A minibinder and its variants against a Bacillaceae SMI1/KNR4 family protein

The starting design is a helical minibinder of 92 residues that rests its first, fourth and fifth helices against an SMI1/KNR4 family protein from Bacillaceae. All structures and binding effects here come from a prediction model, so they are presumably reasonable estimates but not measurements.

Target sequence: MLLPEEFNRNWDVNKNGPLLKFLYDDLIETPFSEEFKRFLSLGGLPETPPPYLDFTSSQSSFKPITSIFDMSEAFRKYWLLGSTGSGDPICIIENNERIVYLNNGDEYKEVFINSSINQFAECILLFSEMIDKAVQINGEDAFIDNDIPEYVIEWLKEELKRVDSNCIKEGSFWDIEIENLYE

Starting binder: MSEFDEVVEELIEKFKAKGRKVPVDFLEELKNADFSDEEYEELAKGGSREFREKLRRRLSEFAKRKGLMHLLSKLGYLIPLLFSKVVEKHKQ

The two are predicted to dock like this:
Amino acid sequence: MLLPEEFNRNWDVNKNGPLLKFLYDDLIETPFSEEFKRFLSLGGLPETPPPYLDFTSSQSSFKPITSIFDMSEAFRKYWLLGSTGSGDPICIIENNERIVYLNNGDEYKEVFINSSINQFAECILLFSEMIDKAVQINGEDAFIDNDIPEYVIEWLKEELKRVDSNCIKEGSFWDIEIENLYE
Amino acid sequence: MSEFDEVVEELIEKFKAKGRKVPVDFLEELKNADFSDEEYEELAKGGSREFREKLRRRLSEFAKRKGLMHLLSKLGYLIPLLFSKVVEKHKQ
């Protein structure tokens, strides 16, 4: 399990920007575990990490998605963390603390990302490391040019599976992102 | 000409040489953007959160207009690449 301190040590602020840490006092009355609250306050979330994710909106206001968007009360269990590059809300679910996105283009159908916030942060870190490896091998444009050696993609798949065996199942977020690396 | 403008021109020529039209088209739009003197100064220090967000919005709007939202995960890396090159050039 990735600890908040390990996440901070392994995150390259100079390349990928700062980590946004939540105030623990803003999390106290939320219906989430102490592990989750400590990860957000001590570990934080990156502002805009690859792959084009955005967590800047949640740092100052961590709320159920229904208090932010005009959505049915059936969505009350989803708390907004950020968004995908396509603008889909990334949420944590009450009671099981799974990380999902709600597919905006498909009636907010739930799509699995990770089993916990710790695993999600580690997967983001691994994705950034995959980019670093591609850049090291094929130059600064490697990721933009989709010039990623297949063995680097396979390394990423194995690391994601090790961190969270559920996150690369067919149709899950990281499965889709891996498929995008092949074209 | 600012360091930002120089880096944008260098990237345009690099992607043109590779035949990469989409990055070129986006970078050409950035050339025509009218950023404040304060924003240019912040670039030399790695860019402010607000300025990074402005560039992300411009890229997302560009991708939407061009029907290229599916490429954002890769095209989005132009932004950190641009900042790293501006910071590097400023130190020279």

On one side, the binder's Lys14, Lys18, Arg20 and Lys85 form salt bridges with an acidic patch made of target Glu140, Asp141 and Asp145. Nearby, binder Phe15, Tyr77 and Leu78 gather around target Ile144, and binder Lys74 lies against target Phe143 and Asn146. On the other side, binder Arg56, Leu59, Ser60 and Leu72 surround Tyr52 in a target loop, while binder Arg49 reaches target Glu47 and Thr56. Each variant is built from and compared with the reference, the best design so far, which is initially this one.

The first variant is p.Lys18Arg, in helix 1, where the lysine forms salt bridges with target Asp141 and Asp145. It ranks far worse, and the model cannot place the binder with confidence. Since the charge is preserved, the likely difficulty is fitting arginine's broader, flatter tip between these carboxylates.

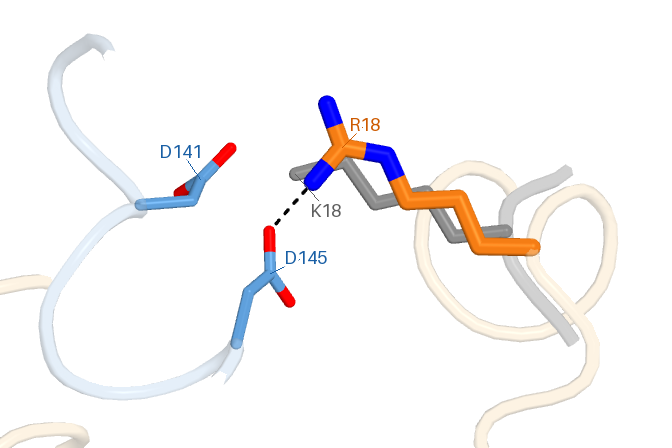
Binder p.Lys18Arg beside target Asp141 and Asp145, with the old side chain gray, the new one orange and target residues blue. Only one of the repeated predictions is pictured each time, with dashes for its possible hydrogen bonds; the text counts only contacts that most of the models share.

In helix 4, p.Arg49Asn replaces an arginine that lies against target Glu47 and Thr56 and hydrogen bonds to the latter's backbone. The variant is a poorer predicted binder. Its placement is uncertain, but a short, neutral asparagine probably lacks the reach and charge that suit this spot.

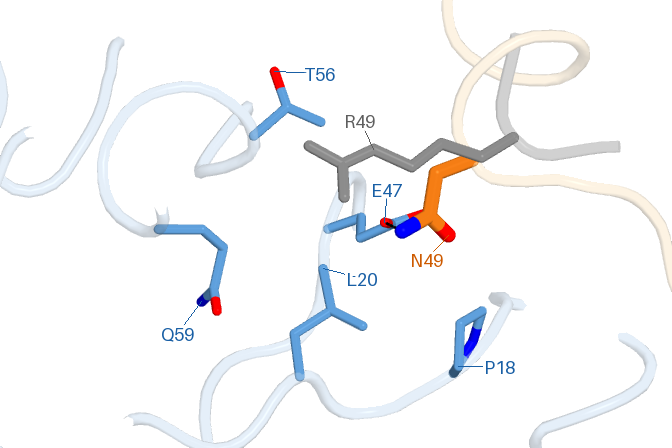
Binder p.Arg49Asn with nearby target residues, including Glu47, Thr56 and Gln59.

The replacement p.Lys14Glu reverses the charge of a helix 1 residue paired with target Glu140 and Asp141. Binding is predicted to be weaker, and no reliable complex emerges. Repulsion between the new carboxylate and the acidic patch is the natural inference.

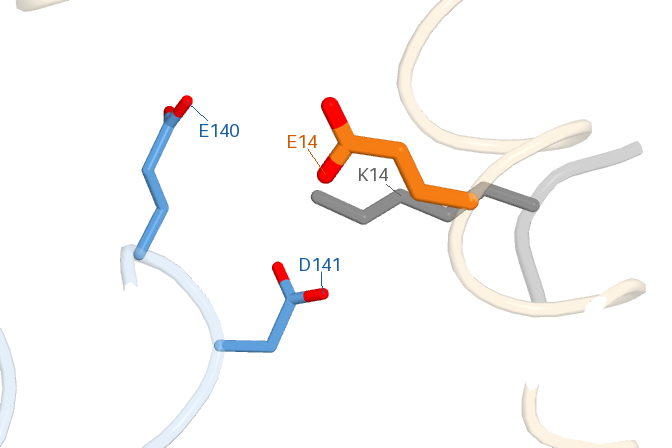
Binder p.Lys14Glu beside target Glu140 and Asp141.

Binder Arg56, in helix 4, rests on target Thr48 and Tyr52. It hydrogen bonds to the backbone of target Tyr52 and Leu53, and its own backbone bonds to that tyrosine. With p.Arg56Leu, the design is far less likely to bind, by the model, and has no settled position. Leucine is shorter and its side chain cannot form hydrogen bonds, which may explain the loss.

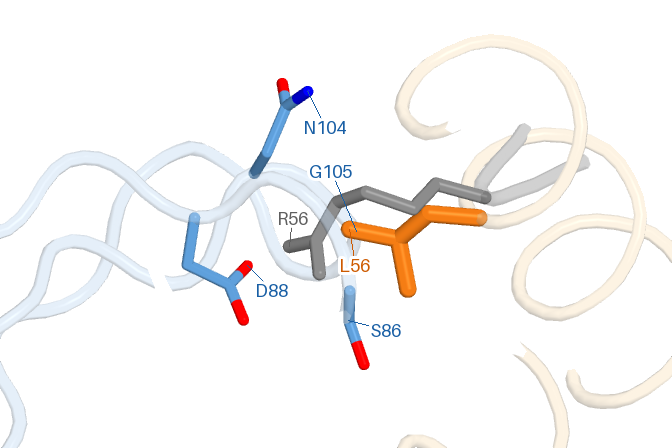
Binder p.Arg56Leu, with the old binder laid onto the new pose, near target Ser86, Asp88, Asn104 and Gly105.

In helix 5, p.Leu72Met exchanges a leucine that sits against target Tyr52 for another hydrophobic residue. This ranks far worse, leaving no trustworthy contacts to inspect. Hydrophobicity alone seems insufficient here, and leucine's compact, branched shape may matter.

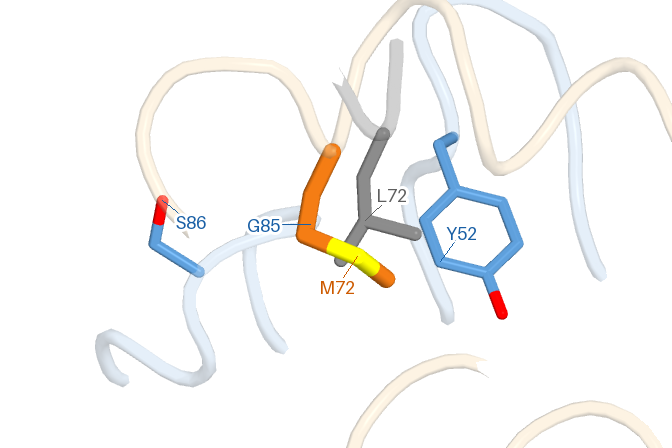
Binder p.Leu72Met with target Tyr52, Gly85 and Ser86.

The replacement p.Tyr40Lys falls in helix 3, at a tyrosine with no lasting target contact. The variant is predicted to bind much more tightly and becomes the reference. The lysine makes no lasting contact either. Elsewhere, binder Leu72 gains contact with target Gly85, while binder Arg49 and Ser73 stop packing against target Thr56 and Pro51, respectively. These shifts do not explain the gain, which may arise within the binder's own fold.

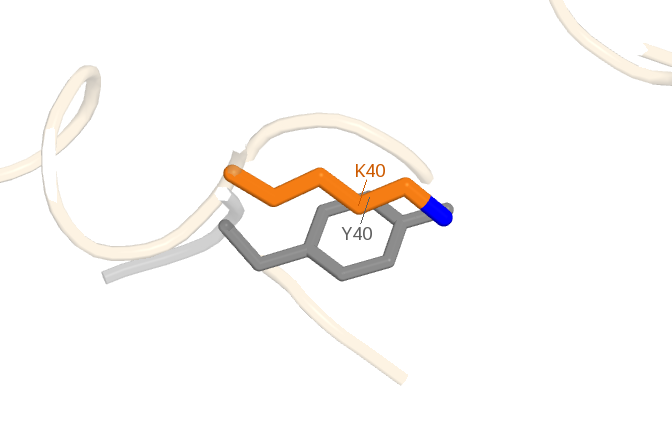
Binder p.Tyr40Lys, with no target residue close enough to draw.

The next variant combines p.Phe15Arg and p.Arg56His. The phenylalanine, in helix 1, covers target Asp141 and Ile144. The original arginine holds target Thr48, Tyr52 and Leu53, and in this reference also forms a salt bridge with target Asp54. The result is a much poorer predicted binder whose docking is unresolved. Lost hydrophobic cover at position 15 and lost reach at 56 are both plausible causes, and this variant cannot separate them.

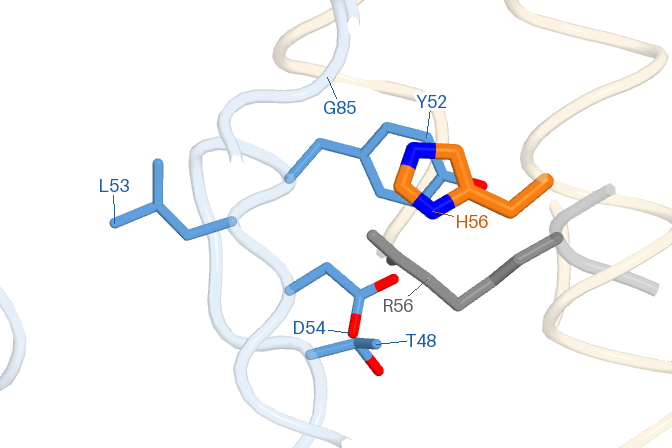
Binder p.Arg56His with target Thr48, Tyr52, Leu53, Asp54 and Gly85.

Now p.Lys14Glu is made in the design carrying binder Lys40, where the lysine at 14 still pairs with target Glu140 and Asp141. It ranks far worse than this reference, again without a dependable pose. The same direction in both backgrounds supports the idea that the patch repels negative charge.

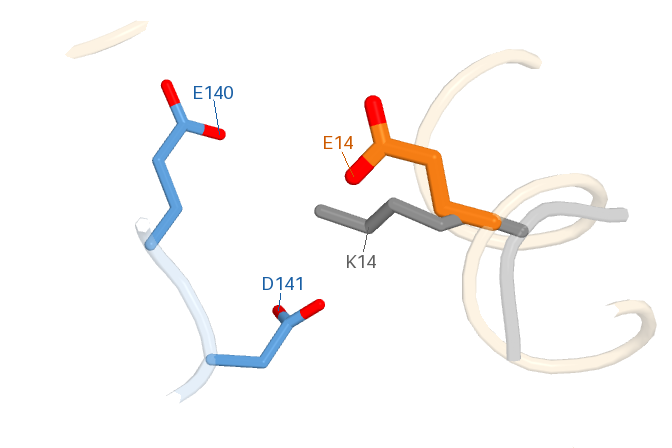
Binder p.Lys14Glu and the target's Glu140 and Asp141.

In helix 4, p.Leu59Ala trims a side chain that presses on target Tyr52. The model makes this variant more likely to bind, and the replacement is carried forward. Alanine only grazes the tyrosine. Binder Ser73 regains target Pro51, but hydrogen bonds disappear between binder Glu53 and target Thr56, binder Ser60 and target Tyr52, and binder Arg56 and that tyrosine's backbone. A smaller residue may let the surfaces settle more comfortably, though the contacts alone do not account for the improvement.

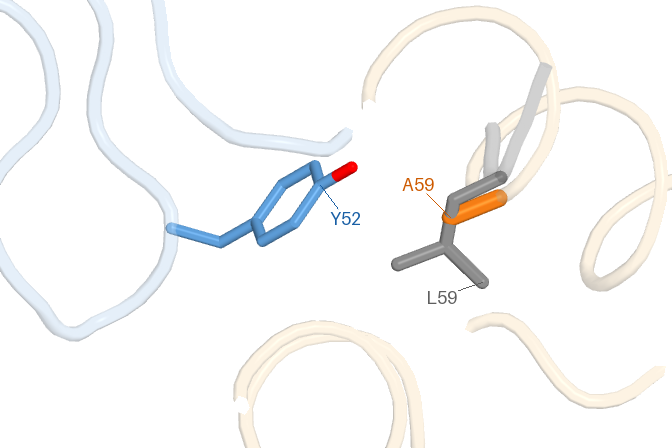
Binder p.Leu59Ala beside target Tyr52.

The neighbouring replacements p.Lys14Asn and p.Phe15Tyr alter the lysine paired with target Glu140 and Asp141 and the ring lying over target Asp141 and Ile144. Predicted binding is much weaker. The asparagine hydrogen bonds to target Asp141, and the tyrosine keeps the old ring's partners. Binder Ser60 recovers its bond to target Tyr52, while binder Met69 loses contact with target Ser86. The missing salt bridges, the added hydroxyl or both could be responsible.

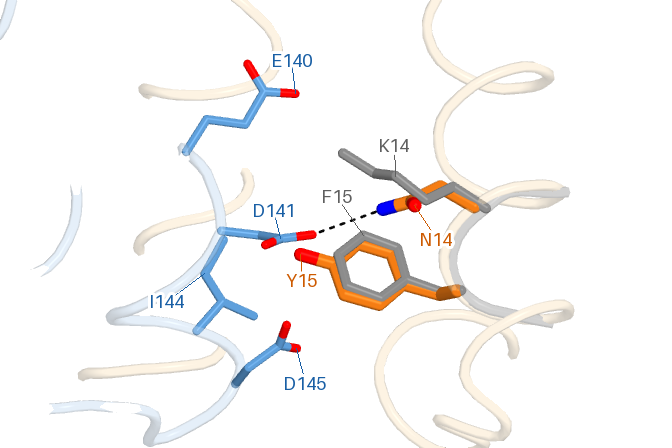
Binder p.Lys14Asn and p.Phe15Tyr with target Glu140, Asp141, Ile144 and Asp145.

In helix 4, p.Arg52Lys and p.Glu53Met replace residues that only brush target Thr48 and Thr56, respectively. This is a better predicted binder, and both replacements enter the reference. The lysine forms a salt bridge with target Glu47 and a hydrogen bond with target Thr48, the methionine lies across both threonines, and binder Arg49 gains packing against target Glu47. The pair seems to suit an acidic loop that also offers threonine methyl groups, although neither replacement can be credited alone.

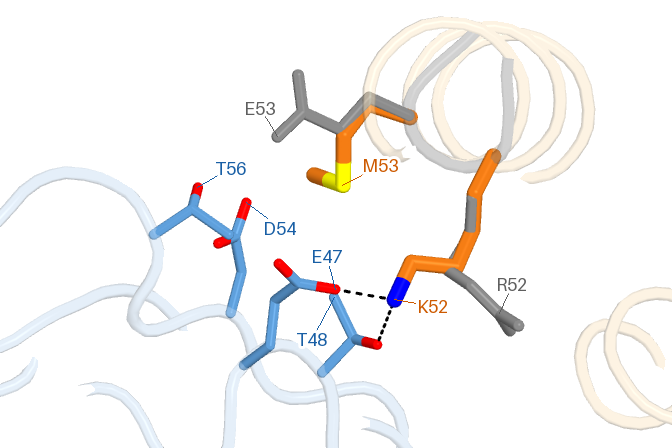
Binder p.Arg52Lys and p.Glu53Met with target Glu47, Thr48, Asp54 and Thr56.

Another variant joins p.Ser60Phe with p.Lys74Leu. The serine lightly touches target Tyr52 and Gly85. The lysine, in helix 5, lies along target Phe143 and Asn146, hydrogen bonding to that asparagine and to the backbone of target Asn180. Together they rank far worse. The phenylalanine meets target Gly85 and Ser86, and the leucine contacts target Ile144 in place of the lysine's partners. Binder Arg49 gains packing with target Thr56, and binder Leu81 loses it with target Glu140. The new nonpolar contacts may not repay the lost hydrogen bonds, or the ring may crowd the interface.

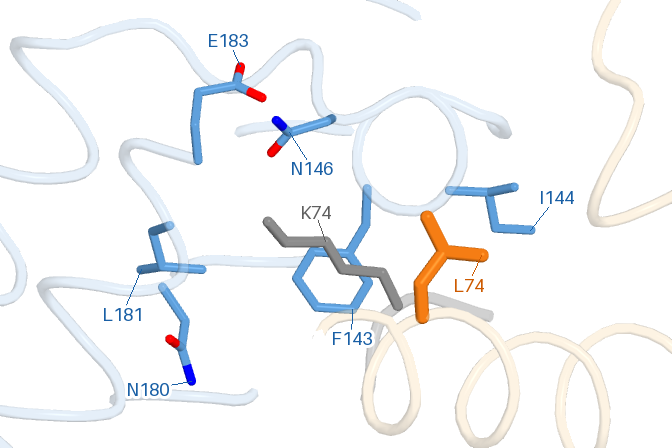
Binder p.Lys74Leu among target residues including Phe143, Ile144, Asn146 and Asn180.

With p.Lys14Tyr and p.Lys74Arg, the changes fall on the lysine facing target Glu140 and Asp141 and the one bonded to target Asn146 and Asn180. The design is predicted to bind much more weakly. The tyrosine touches and hydrogen bonds to target Asp141 but cannot form salt bridges. The arginine rests on target Phe143, Ile144 and Asn146 without the former hydrogen bonds. Binder Ser60 bonds to target Tyr52 again, while binder Met69 and Ser73 release target Ser86 and Pro51. Lost polar interactions at either replaced position could underlie the result.

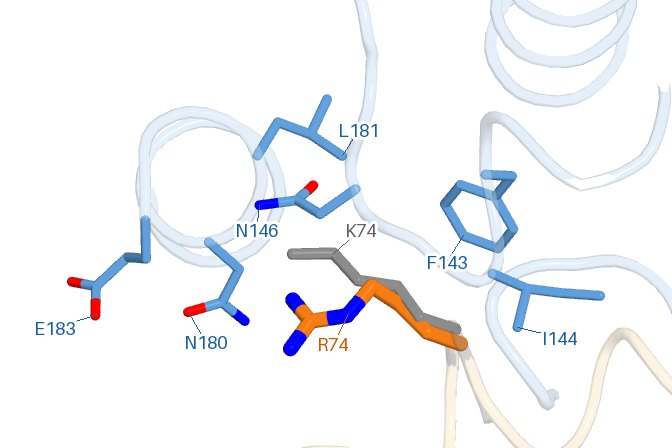
Binder p.Lys74Arg among target residues including Phe143, Ile144, Asn146 and Asn180.

The replacement p.Arg56Lys keeps a positive charge where arginine contacts target Thr48, Tyr52 and the backbone of Leu53. It ranks worse. Lysine preserves the packing and the bond from its own backbone to target Tyr52, but loses the hydrogen bond to target Leu53. Arginine's longer reach and extra donors probably matter, with lysine apparently a closer substitute than leucine.

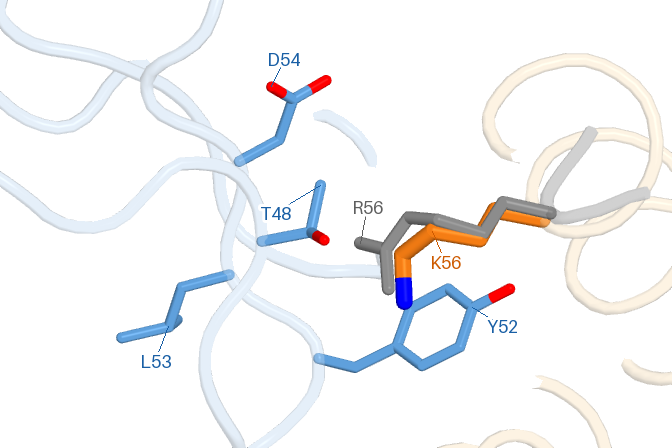
Binder p.Arg56Lys with target Thr48, Tyr52, Leu53 and Asp54.

In p.Leu72Arg, the residue replaced is the leucine nestled against target Tyr52 and Gly85. Binding becomes far less likely, by the model, which finds no convincing arrangement. As methionine also fares badly here, a poor fit for longer side chains is a likelier common explanation than charge alone.

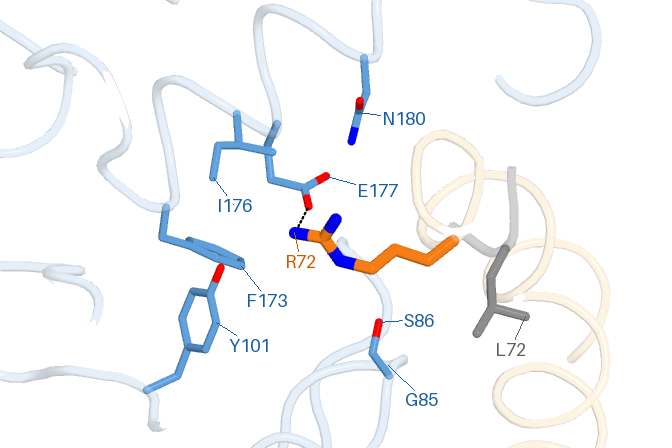
Binder p.Leu72Arg near target residues including Gly85, Ser86, Tyr101 and Phe173.

One position away, p.Leu71Val shortens a helix 5 residue that has no persistent target contact. Predicted binding is essentially unchanged, and the reference stays as it is. The valine skims target Glu183, and binder His70 now rests against that same residue. These contacts appear to contribute little.

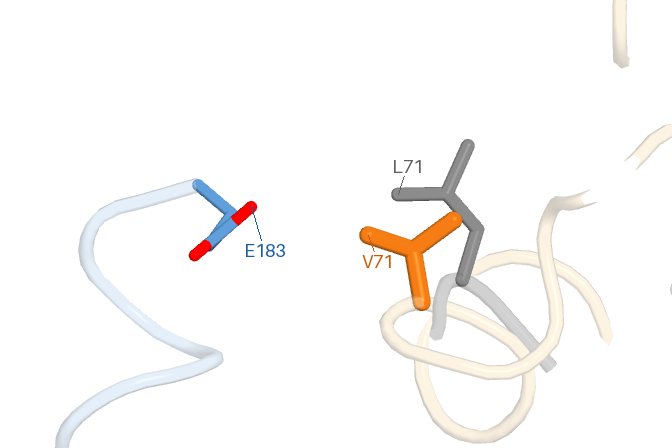
Binder p.Leu71Val beside target Glu183.

The replacement p.Lys74Trp puts an aromatic residue where lysine lies along target Phe143 and bonds to target Asn146 and Asn180. The variant is a far poorer predicted binder, with no well-defined pose. This change isolates position 74 and suggests that a bulky ring cannot stand in for a slender chain with a hydrogen-bonding tip.

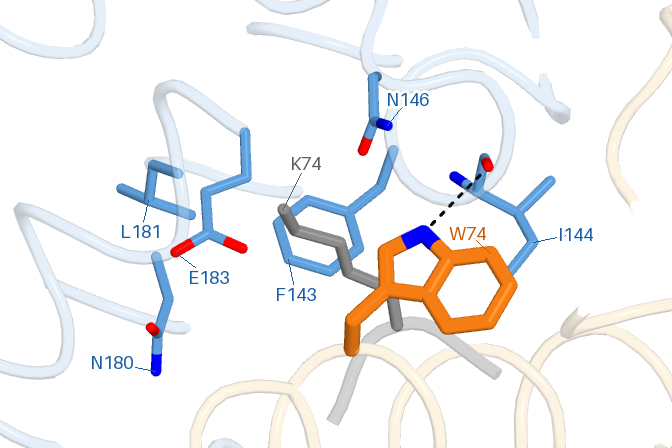
Binder p.Lys74Trp among target residues including Phe143, Ile144, Asn146 and Asn180.

The best design of the series carries p.Tyr40Lys, p.Arg52Lys, p.Glu53Met and p.Leu59Ala. It ranks far better than the start, and its interface is predicted with confidence.

Final binder: MSEFDEVVEELIEKFKAKGRKVPVDFLEELKNADFSDEEKEELAKGGSREFKMKLRRRASEFAKRKGLMHLLSKLGYLIPLLFSKVVEKHKQ

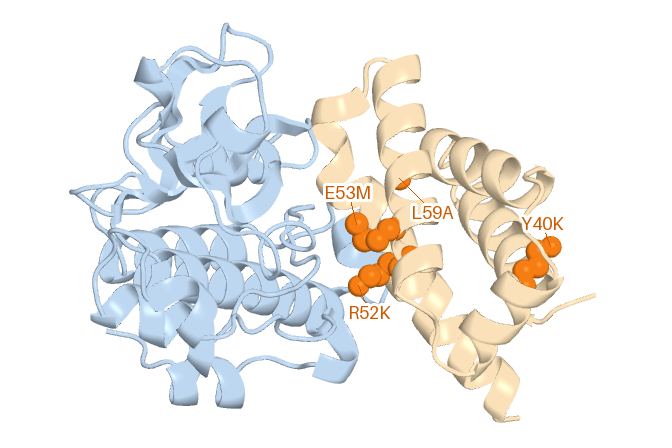
The whole final complex, with the target pale blue, the binder pale orange and side chains that differ from the start as orange spheres.

Against this target, the predictions favor positive charge facing target Glu140, Asp141 and Asp145, particularly lysines at binder positions 14 and 18, accompanied by Arg20 and Lys85. Binder Phe15, Tyr77 and Leu78 supply hydrophobic cover for target Ile144, although none is varied alone. Beside them, binder position 74 favors lysine, which both packs and donates hydrogen bonds.

Around target Tyr52, the favored binder residues are arginine at 56, leucine at 72 and a small alanine at 59. Toward target Glu47, Thr48 and Thr56, the model prefers binder Arg49 and the pair Lys52 and Met53. Away from the interface, it strongly prefers lysine to tyrosine at binder position 40. The predictions argue against negative charge facing the acidic patch, a bulky ring at 74 and shorter side chains at 49 or 56, and even against the seemingly conservative exchanges to arginine at 18 and methionine at 72.